A tryptophan on one of the target's strands is the landmark of this site, offering a broad aromatic face and a ring NH that can donate a hydrogen bond. Acidic and other aromatic residues share the strands with it, and a nearby loop carries a tyrosine and an arginine. The target is a bacteriocin of the lactococcin 972 family from Catellatospora, possibly one domain of the full protein. All structures and binding outcomes here are computed predictions, and none comes from an assay.

Target sequence: MEKKSFFARAGLALLAGGILAAGSVSAASAAGEYRTWPNGGGYVAVSGYGSQVNGNGQWRPYDTGSGPRSYLDANVWYTNADDHKKYAHFWTQFNTYGAWNSYDDAETGHSSTTSASWLYANTGLNLTASNQFRAEARVCLDVPYRTDPCSGWAYSASSYWS

Starting binder, a three-helix minibinder of 90 residues: MEEEEKEKEEALEEAKEELEEALKKLEEVEESEESDPSEKSNAYRSVFEAADYYKKVVLKVKGKDTDELLKKVLKQKEIYKEKAREYAKR

In silico complex, binder last:
């Protein structure tokens, strides 16, 4: 329950005698099931400047109540740490007639914590063009004054919005 | 000190060159009759990745800057989003 939905919030309903007038709340997500990134498991990795950074995690299209968006949860960790921060970067892709196209992108925050970090980002969905989406994501080292080294891109499993 | 200044100048030039190369490739793909929608989409994506990186380098090195090339590319980002919507054939 409730998740749920009905509860503790509850004081109001108890006063009124328990009618769910309206309880239809769910702007709770039409999609929302997490999809694995990379698809099929494993992780992406990059080495540079004495360090290696790796990442995997999960992704979903979801509406938290402020409209639908694309959410990456990246688990990012060092194999060899150094002074450079780590982060993930992703694109939302949408499918039309079997072709995948990129729409919008975002980066997570950049972290210098030497232990593994869950880092988060979100960006737009192109719902008017498609109801099938995926992420394409990578991990990077934040290197001052140089191009950041980044892993190759890997796709998440895809998801449908409905 | 002096080495840091040199590194800053090199980073700015490298990031700028990457953006200029991406813009050149985008122009070639847009003018080509044979490129398909995915090639055009990839070319726009490359430009925006390079522009976002160049912006980061400018901010790290100069603290702030208003660069004419960046302004032009950011305006194109909005045009690209409209073109991506057109791929769905509305």
């Amino acid at each position: 329950m409730e998740k749920k939905s009905f509860f503790a919030r509850a004081g109001l309903a108890l006063l009124a005698g328990g009618i769910l007038a309206a309880g239809s709340v769910s702007a709770a997500s039409a999609a929302g099931e997490y999809r694995t990134w990379p698809n099929g498991g494993g992780y992406v990795a990059v080495s540079g400047y004495g360090s290696q950074v790796n990442g995997n995690g999960q992704w979903r299209p979801y509406d938290t109540g402020s409209g639908p968006r694309s959410y990456l949860d990246a688990n990012v960790w060092y194999t060899n740490a150094d002074d450079h921060k780590k982060y993930a970067h992703f694109w939302t892709q949408f499918n039309t007639y079997g072709a995948w196209n990129s729409y919008d992108d975002a980066e997570t925050g950049h972290s210098s914590t030497t232990s593994a970090s869950w880092l988060y980002a979100n960006t737009g969905l192109n719902l008017t063009a498609s109801n099938q989406f995926r992420a394409e994501a990578r991990v990077c080292l934040d290197v001052p004054y140089r191009t950041d080294p980044c892993s190759g891109w890997a796709y998440s499993a895809s998801s449908y919005w409905s | 000190m002096e080495e840091e200044e040199k590194e800053k100048e090199e980073a700015l030039e490298e990031a700028k060159e990457e953006l200029e190369e991406a813009l050149k490739k985008l122009e070639e793909v847009e003018e080509s009759e044979e490129s398909d929608p995915s090639e055009k989409s990839n070319a726009y994506r490359s430009v925006f990745e390079a522009a976002d990186y160049y912006k980061k380098v400018v901010l790290k090195v100069k603290g702030k800057d208003t660069d004419e090339l960046l302004k032009k590319v950011l305006k194109q980002k909005e045009i690209y989003k409209e073109k991506a919507r057109e791929y769905a054939k509305r």

In the starting model, binder helix 2 lays Arg45 and Glu49 against that tryptophan, the target's Trp91. Helix 1 touches the target's loop at Tyr145, and helix 3 runs past target residues Phe94 and Asn101 to Asp105. Mutations are always in the binder. Each mutant is built on and compared with the best design so far, called the reference.

For binding to the target, Tyr87 to Ile with Arg90 to Gln is predicted to be highly beneficial. On binder helix 3, Tyr87 rests against the target's Asn101, whereas Ile87 lies on Phe94 and Thr96, a surface that plausibly suits a compact hydrophobic side chain. At the binder's tip, Arg90 has no lasting contact, while Gln90 hydrogen-bonds through its backbone to the target's Tyr97. Binder Arg85 also gains a hydrogen bond to target Tyr103. The credit cannot be divided, and both mutations enter the reference.

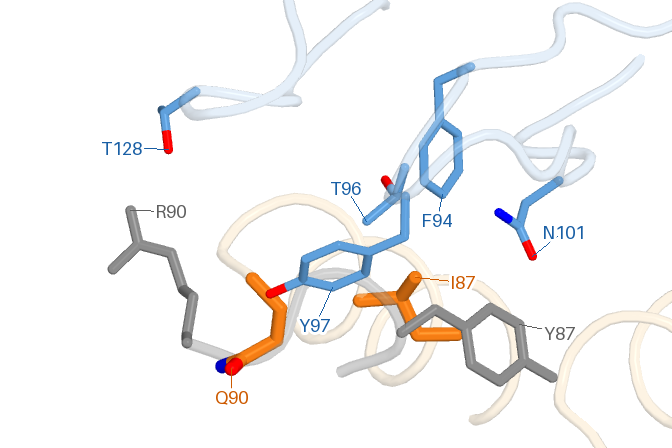
Tyr87 to Ile and Arg90 to Gln, with old side chains in gray, new ones in orange, and target residues including Phe94, Thr96 and Tyr97 in blue. The close-ups each come from a single predicted structure, whose polar contacts are dashed; the discussion ignores those that don't recur across predictions.

The next mutant combines Lys8 to Leu, Glu49 to Asp and Lys77 to Tyr, and the predicted verdict is a severely impaired binder. It cannot be placed on the target with confidence. In the reference, binder Lys8 lies against target Tyr145, Glu49 grazes target Trp91 and its neighbours, and Lys77 forms salt bridges with target Asp104 and Asp105. Tyrosine cannot supply that charge and aspartate has less reach than glutamate, but any of the mutations could be responsible.

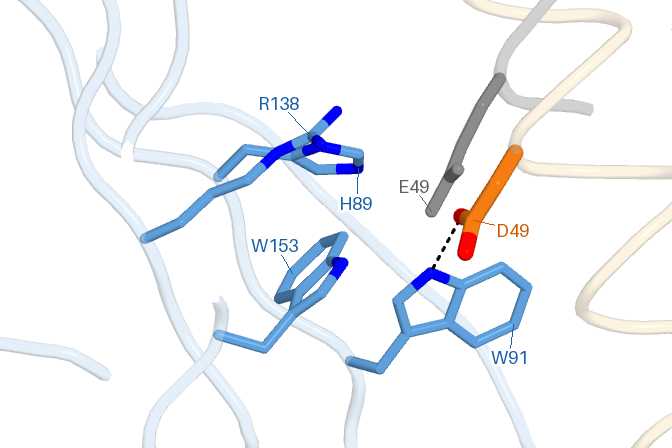
Glu49 to Asp, beside the target's His89, Trp91, Arg138 and Trp153.

The computed outcome of Glu18 to Asn, Glu49 to Asn and Lys56 to Phe is a large loss, with no reliable bound arrangement. Binder Glu18 and Glu49 touch the target only lightly in the reference. Lys56, on helix 2, pairs with the target's Asp142 and Asp148 and hydrogen-bonds to the backbone of Val143. Phenylalanine can do neither, which makes it a plausible cause, though it is not tested alone.

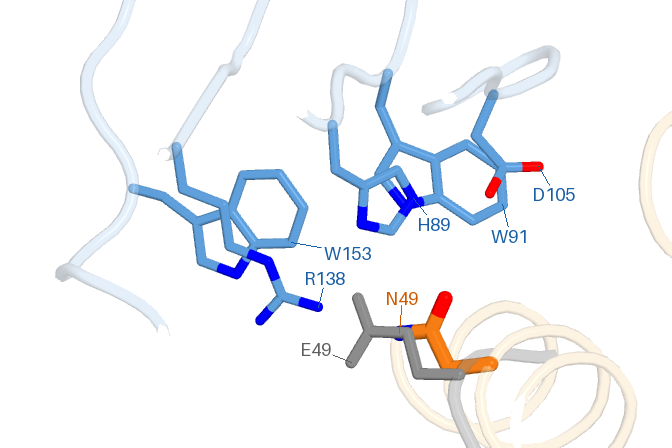
Glu49 to Asn, laid onto the reference pose near the target's His89, Trp91 and Trp153.

With Arg85 to Lys alone, the mutant is predicted to bind more strongly than the reference. On helix 3, the arginine's hydrogen bond to target Tyr103 gives way to a lysine that only brushes target Asn126. Elsewhere, binder Ser38 gains a hydrogen bond to the backbone of target Trp100. The local contacts do not explain the gain, although the slimmer side chain may let the binder settle differently. Lys85 is carried forward.

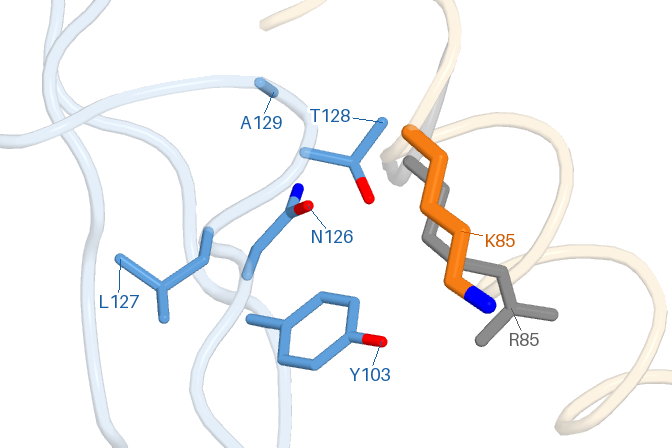
Arg85 to Lys, with the target's Tyr103 and Asn126 to Ala129.

Set against the reference, Ser41 to Ile with Lys85 to Arg is expected to bind far more weakly. On helix 2, Ser41 touches target Asn101 and hydrogen-bonds to the backbone of Ser102; isoleucine keeps the touch but cannot make the bond. Arg85 only skims the target's Asn126, Thr128 and Ala129. The binder shifts, losing its Ser38 bond to target Trp100 and its Ile87 contact with target Phe94. Restoring arginine undoes the previous gain, and the larger size of this loss suggests that Ile41 adds harm of its own.

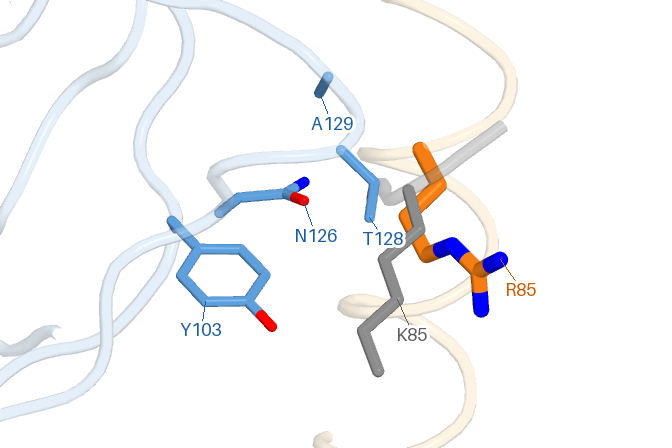
Lys85 to Arg, near the target's Tyr103, Asn126, Thr128 and Ala129.

Together, Glu4 to Leu, Tyr53 to Asp and Gln76 to Leu are predicted to benefit binding. Leu4 gives helix 1 a hydrophobic contact with target Tyr145 that glutamate lacks. On helix 2, Asp53 still touches target Thr147 but gives up the tyrosine's backbone hydrogen bond there and its packing on Arg146. That target arginine now meets binder Ala11, Glu14 and Val57, so removing the ring may make room for it. Binder Lys56 loses its salt bridge to target Asp148, and position 76 has no stable contact in either form. All three mutations are kept, their separate effects unknown.

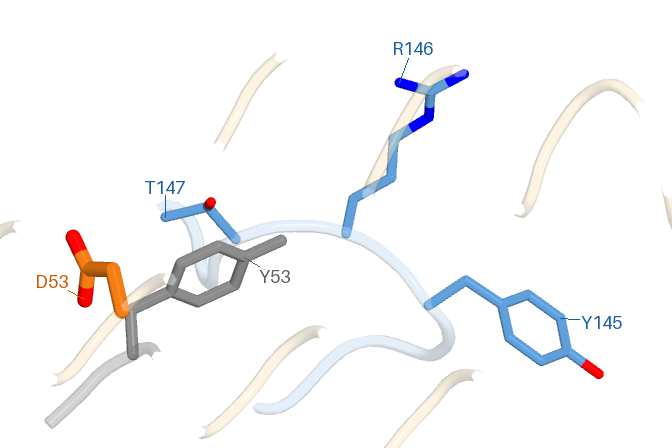
Tyr53 to Asp, beside the target's Tyr145, Arg146 and Thr147.

For Glu10 to Asp, the computed verdict is an equivalent binder. Glu10, on helix 1, forms a salt bridge with target Arg146, which the shorter aspartate scarcely reaches. The bridge seems dispensable, perhaps because other binder glutamates also serve that arginine. The reference stays as it is.

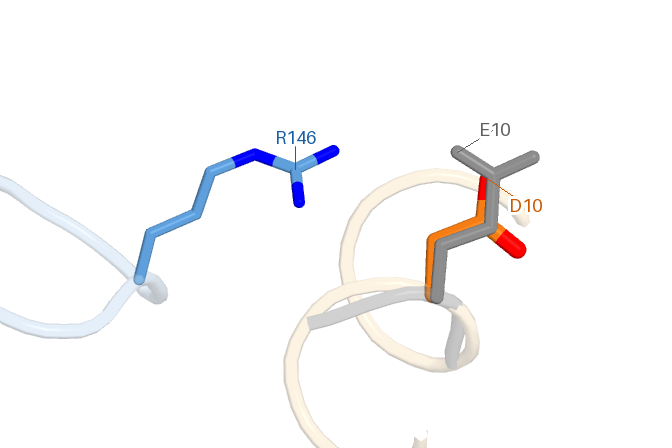
Glu10 to Asp, with the target's Arg146.

The predicted result of Glu7 to Pro is a loss. Binder Glu7 also pairs with target Arg146, whereas proline makes only glancing contact with it and Tyr145. Binder Leu4 comes away from Tyr145, and Val57 from Arg146. Proline lacks the backbone NH that a helix uses, so distortion of helix 1 may matter as well as the missing charge.

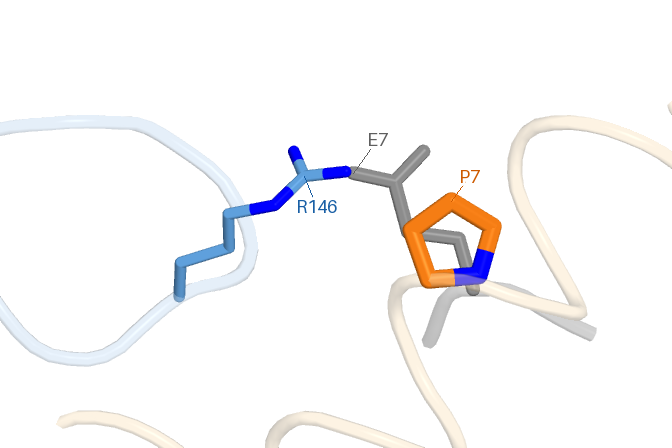
Glu7 to Pro, with the target's Arg146.

A mutant carrying Glu7 to Ile and Arg45 to Tyr is predicted to bind much less strongly than the reference, and it finds no dependable position on the target. Isoleucine removes the salt bridge from position 7 to target Arg146. On helix 2, Arg45 lies against the target's Trp91 and Trp153, hydrogen-bonds to Ser102 and pairs with Glu136. Arginine suits this mixture of aromatic and acidic neighbours, and tyrosine lacks its charge, but the two mutations cannot be separated here.

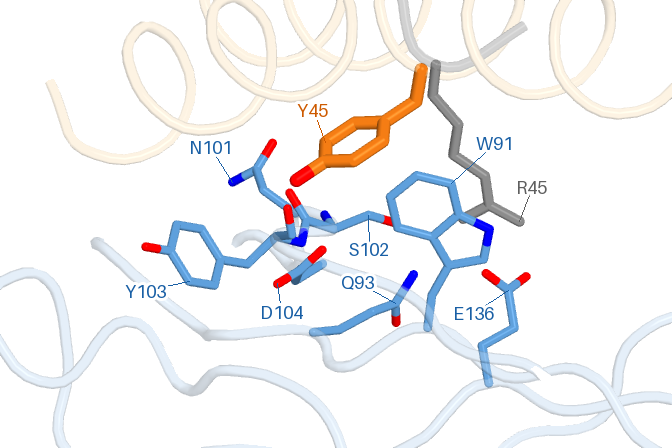
Arg45 to Tyr, laid onto the reference pose among target residues including Trp91, Ser102 and Glu136.

Compared with the reference, Glu49 to Arg with Tyr80 to Phe binds far more weakly in the prediction. No convincing complex emerges. In the reference, binder Glu49 both touches target Trp91 and hydrogen-bonds to it. Tyr80, on helix 3, lies against target Trp91, Ser102 and Tyr103 and bonds to the Ser102 backbone. One mutation reverses a charge and the other removes a hydroxyl, so either could break a polar link at the centre of the site.

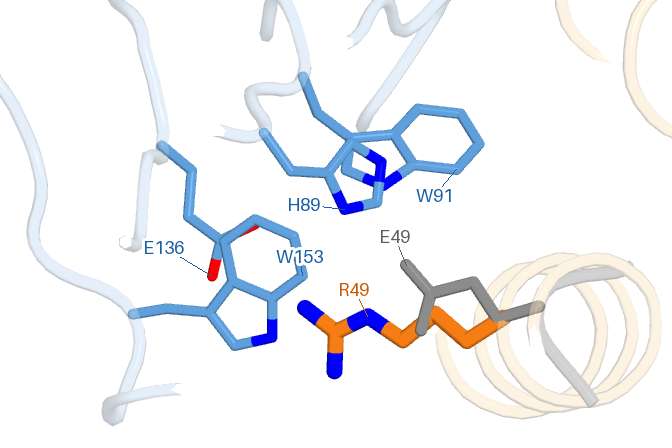
Glu49 to Arg, laid onto the reference pose near the target's His89, Trp91, Glu136 and Trp153.

For modelled binding, Ser41 to Asn, Phe48 to Trp and Ala88 to Ser are jointly inconsequential. Binder Ser41 only just meets target Ser102 in this reference, while Asn41 bonds to its backbone and touches Asn101. Trp48 keeps the phenylalanine's contact with target Trp91 and adds a hydrogen bond to Asp105. Ser88 sits on target Ala129 as alanine does, and binder Lys85 gains contact with target Tyr103. The extra contacts bring no net advantage, and the mutations are not kept.

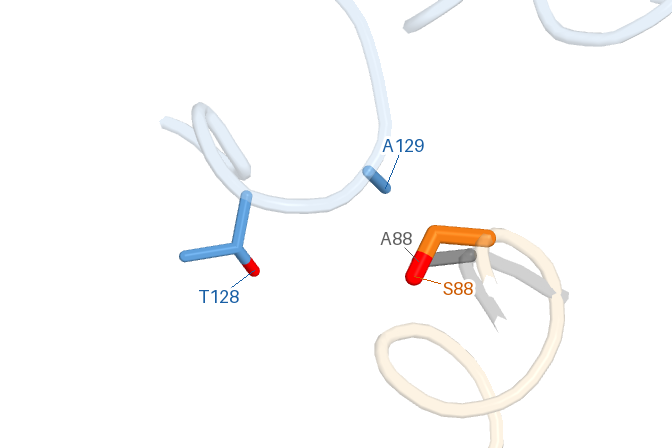
Ala88 to Ser, with the old binder laid onto the new pose beside the target's Thr128 and Ala129.

Ala11 to Val, Lys60 to His and Gln90 to His give a predicted verdict of a badly impaired binder, whose placement is uncertain. In the reference, binder Ala11 touches target Arg146 and Gln90 grazes target Tyr97. Lys60, on helix 2, reaches into the target's loop, bonding to the backbone of Val143 and Arg146, lying along Tyr145 and pairing with Asp148. Histidine is shorter and mostly neutral, so it is the likeliest culprit, though not an isolated one.

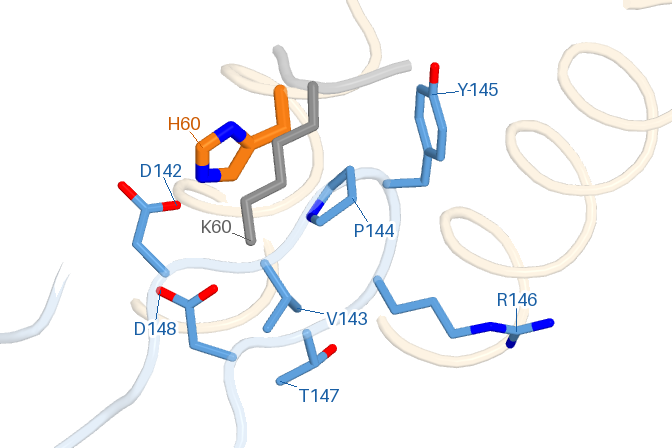
Lys60 to His, laid onto the reference pose at the target loop from Asp142 to Asp148.

The expected outcome of Arg45 to Met with Lys60 to Asp is a heavy loss, and the model offers no trustworthy complex. Methionine might still cover target Trp91, but it cannot replace the arginine's salt bridge to Glu136. Aspartate brings negative charge to where lysine pairs with target Asp148. Either change could be enough.

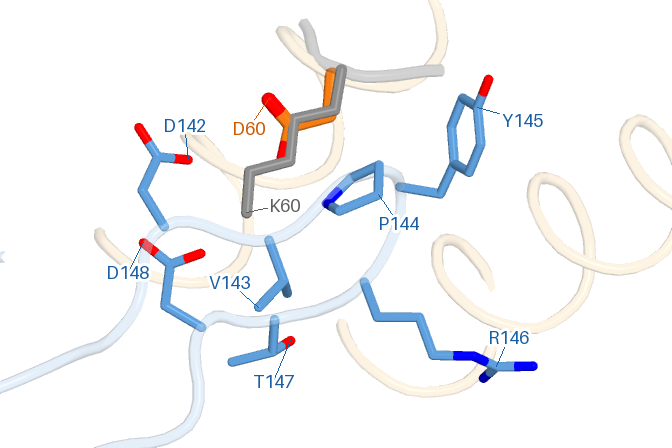
Lys60 to Asp, laid onto the reference pose near the target's Val143, Tyr145, Arg146 and Asp148.

With Leu4 to Trp and Arg45 to Leu, predicted binding falls far below that of the reference. The binder has no well-defined position. Tryptophan adds bulk where Leu4 meets target Tyr145, and Leu45 has no polar group for target Ser102 or Glu136. A hydrophobic side chain may cover only part of the arginine's role, although Trp4 could also contribute.

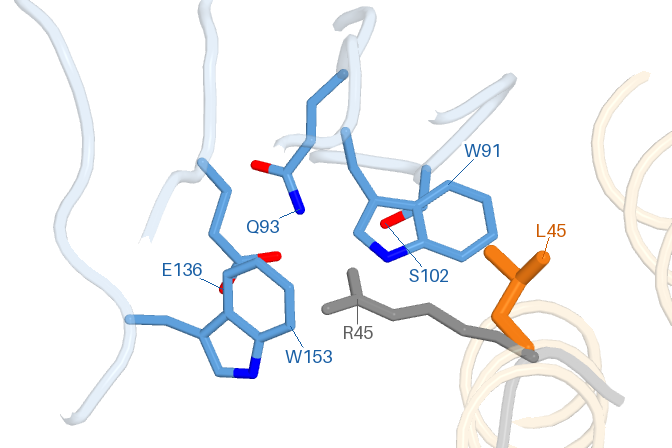
Arg45 to Leu, among the target's Trp91, Gln93, Ser102, Glu136 and Trp153.

Ala11 to Trp with Arg45 to Tyr, versus the reference, is computed to bind far more weakly, again without a credible bound model. A large ring replaces the methyl that touches target Arg146, and position 45 loses its charge beside target Glu136. The same loss accompanies Tyr, Met and Leu at position 45, which points to the arginine, though each replacement comes with another mutation.

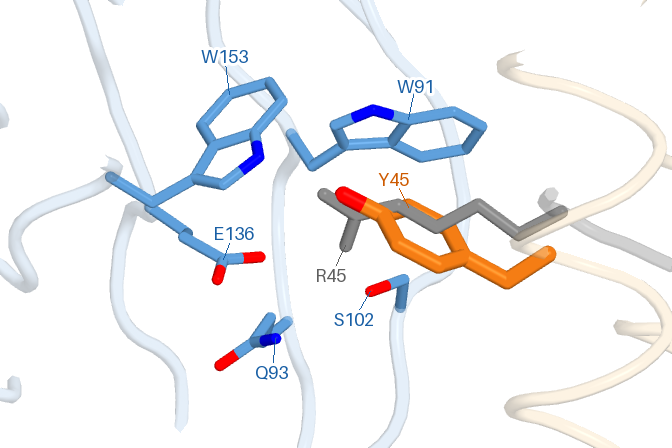
Arg45 to Tyr, laid onto the reference pose near the target's Trp91, Glu136 and Trp153.

Lys8 to Leu with Lys81 to Glu is predicted to be very harmful to binding, leaving the binder's placement unresolved. In the reference, Lys8 lies against target Tyr145. Lys81, on helix 3, touches target Tyr103 and forms a salt bridge with Asp104, which glutamate would probably repel. However, Leu8 also appears in an earlier mutant with a large loss, so it cannot be cleared.

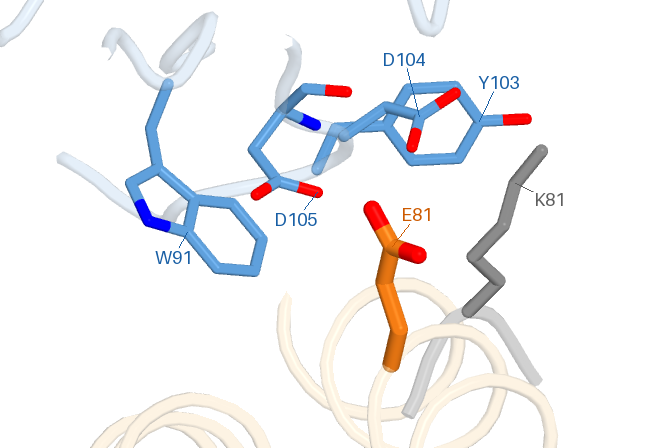
Lys81 to Glu, beside the target's Trp91, Tyr103, Asp104 and Asp105.

For Glu13 to Gln with Lys62 to Leu, the predicted verdict is an improved binder. Neither position, on helices 1 and 2 respectively, holds a contact with the target before or after, so contacts do not account for the gain. An effect on the binder's own fold is possible. Both mutations join the reference.

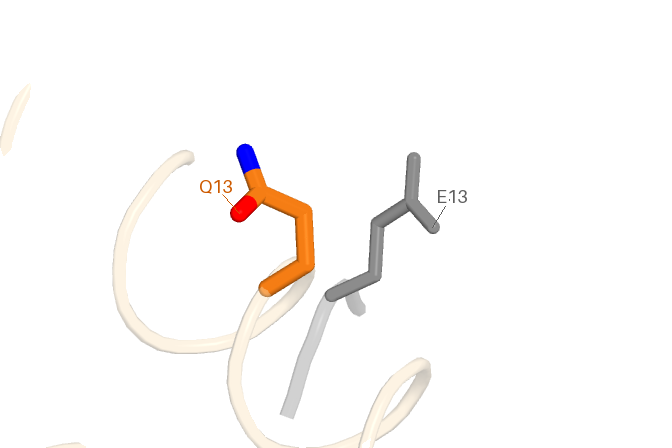
Glu13 to Gln, with no target residue close enough to be drawn.

The modelled outcome of Ala11 to Tyr is essentially no change. The ring keeps alanine's contact with target Arg146 and adds Tyr145, showing that position 11 has room for bulk. At the far end, binder Ala88 gains target Phe94 and Gln90 bonds through its backbone to target Tyr97. Meanwhile, binder Lys85 leaves target Thr128, and Ile87 leaves target Thr96 and Asn101. These changes may offset one another, and Ala11 stays.

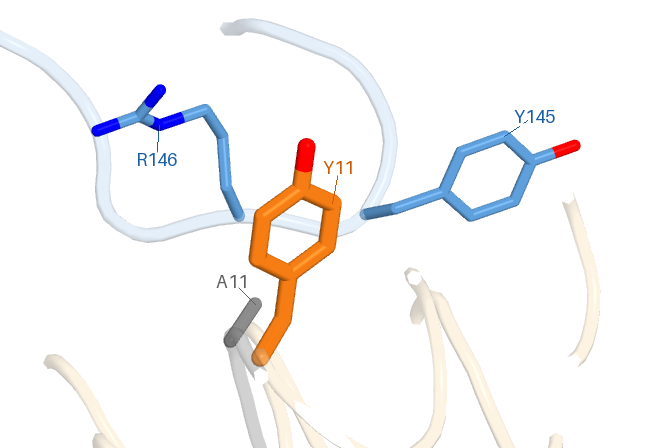
Ala11 to Tyr, with the target's Tyr145 and Arg146.

The best design overall carries Glu4 to Leu, Glu13 to Gln, Tyr53 to Asp, Lys62 to Leu, Gln76 to Leu, Arg85 to Lys, Tyr87 to Ile and Arg90 to Gln. It is predicted to bind far better than the starting binder, through a confidently modelled interface.

Final sequence: MEELEKEKEEALQEAKEELEEALKKLEEVEESEESDPSEKSNAYRSVFEAADDYKKVVLKVLGKDTDELLKKVLKLKEIYKEKAKEIAKQ

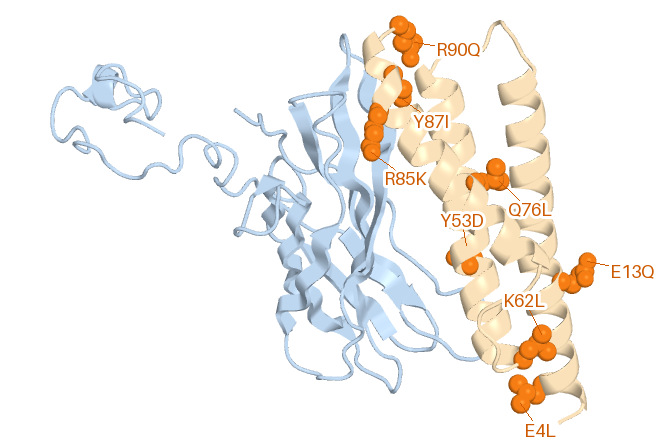
The whole final complex, with the target in pale blue, the binder in pale orange and the side chains that differ from the start as orange spheres.

At the centre of this target, the predictions favor a binder that surrounds Trp91 with Arg45, an aromatic residue at 48 and Glu49, the arginine also reaching target Glu136. The backbone of target Ser102 suits hydrogen-bonding partners: binder Tyr80, and serine or asparagine at 41. Lysines at binder positions 56, 60, 77 and 81 match the target's Glu107, Asp148, Asp105 and Asp104. Most of this evidence comes from combined mutations, so it supports the pattern more firmly than any single position.

At the edges, the predictions favor compact hydrophobic side chains, with binder Leu4 on target Tyr145 and Ile87 on target Phe94 and Thr96. Asp53 is part of a favored combination near target Arg146, and lysine is preferred to arginine at binder position 85. They disfavor proline at position 7 and combinations that replace Arg45 or Glu49, put isoleucine at 41, or remove the lysines that face the target's acidic residues. Extra contacts, such as those from Tyr11 or Trp48, are no guarantee of stronger predicted binding.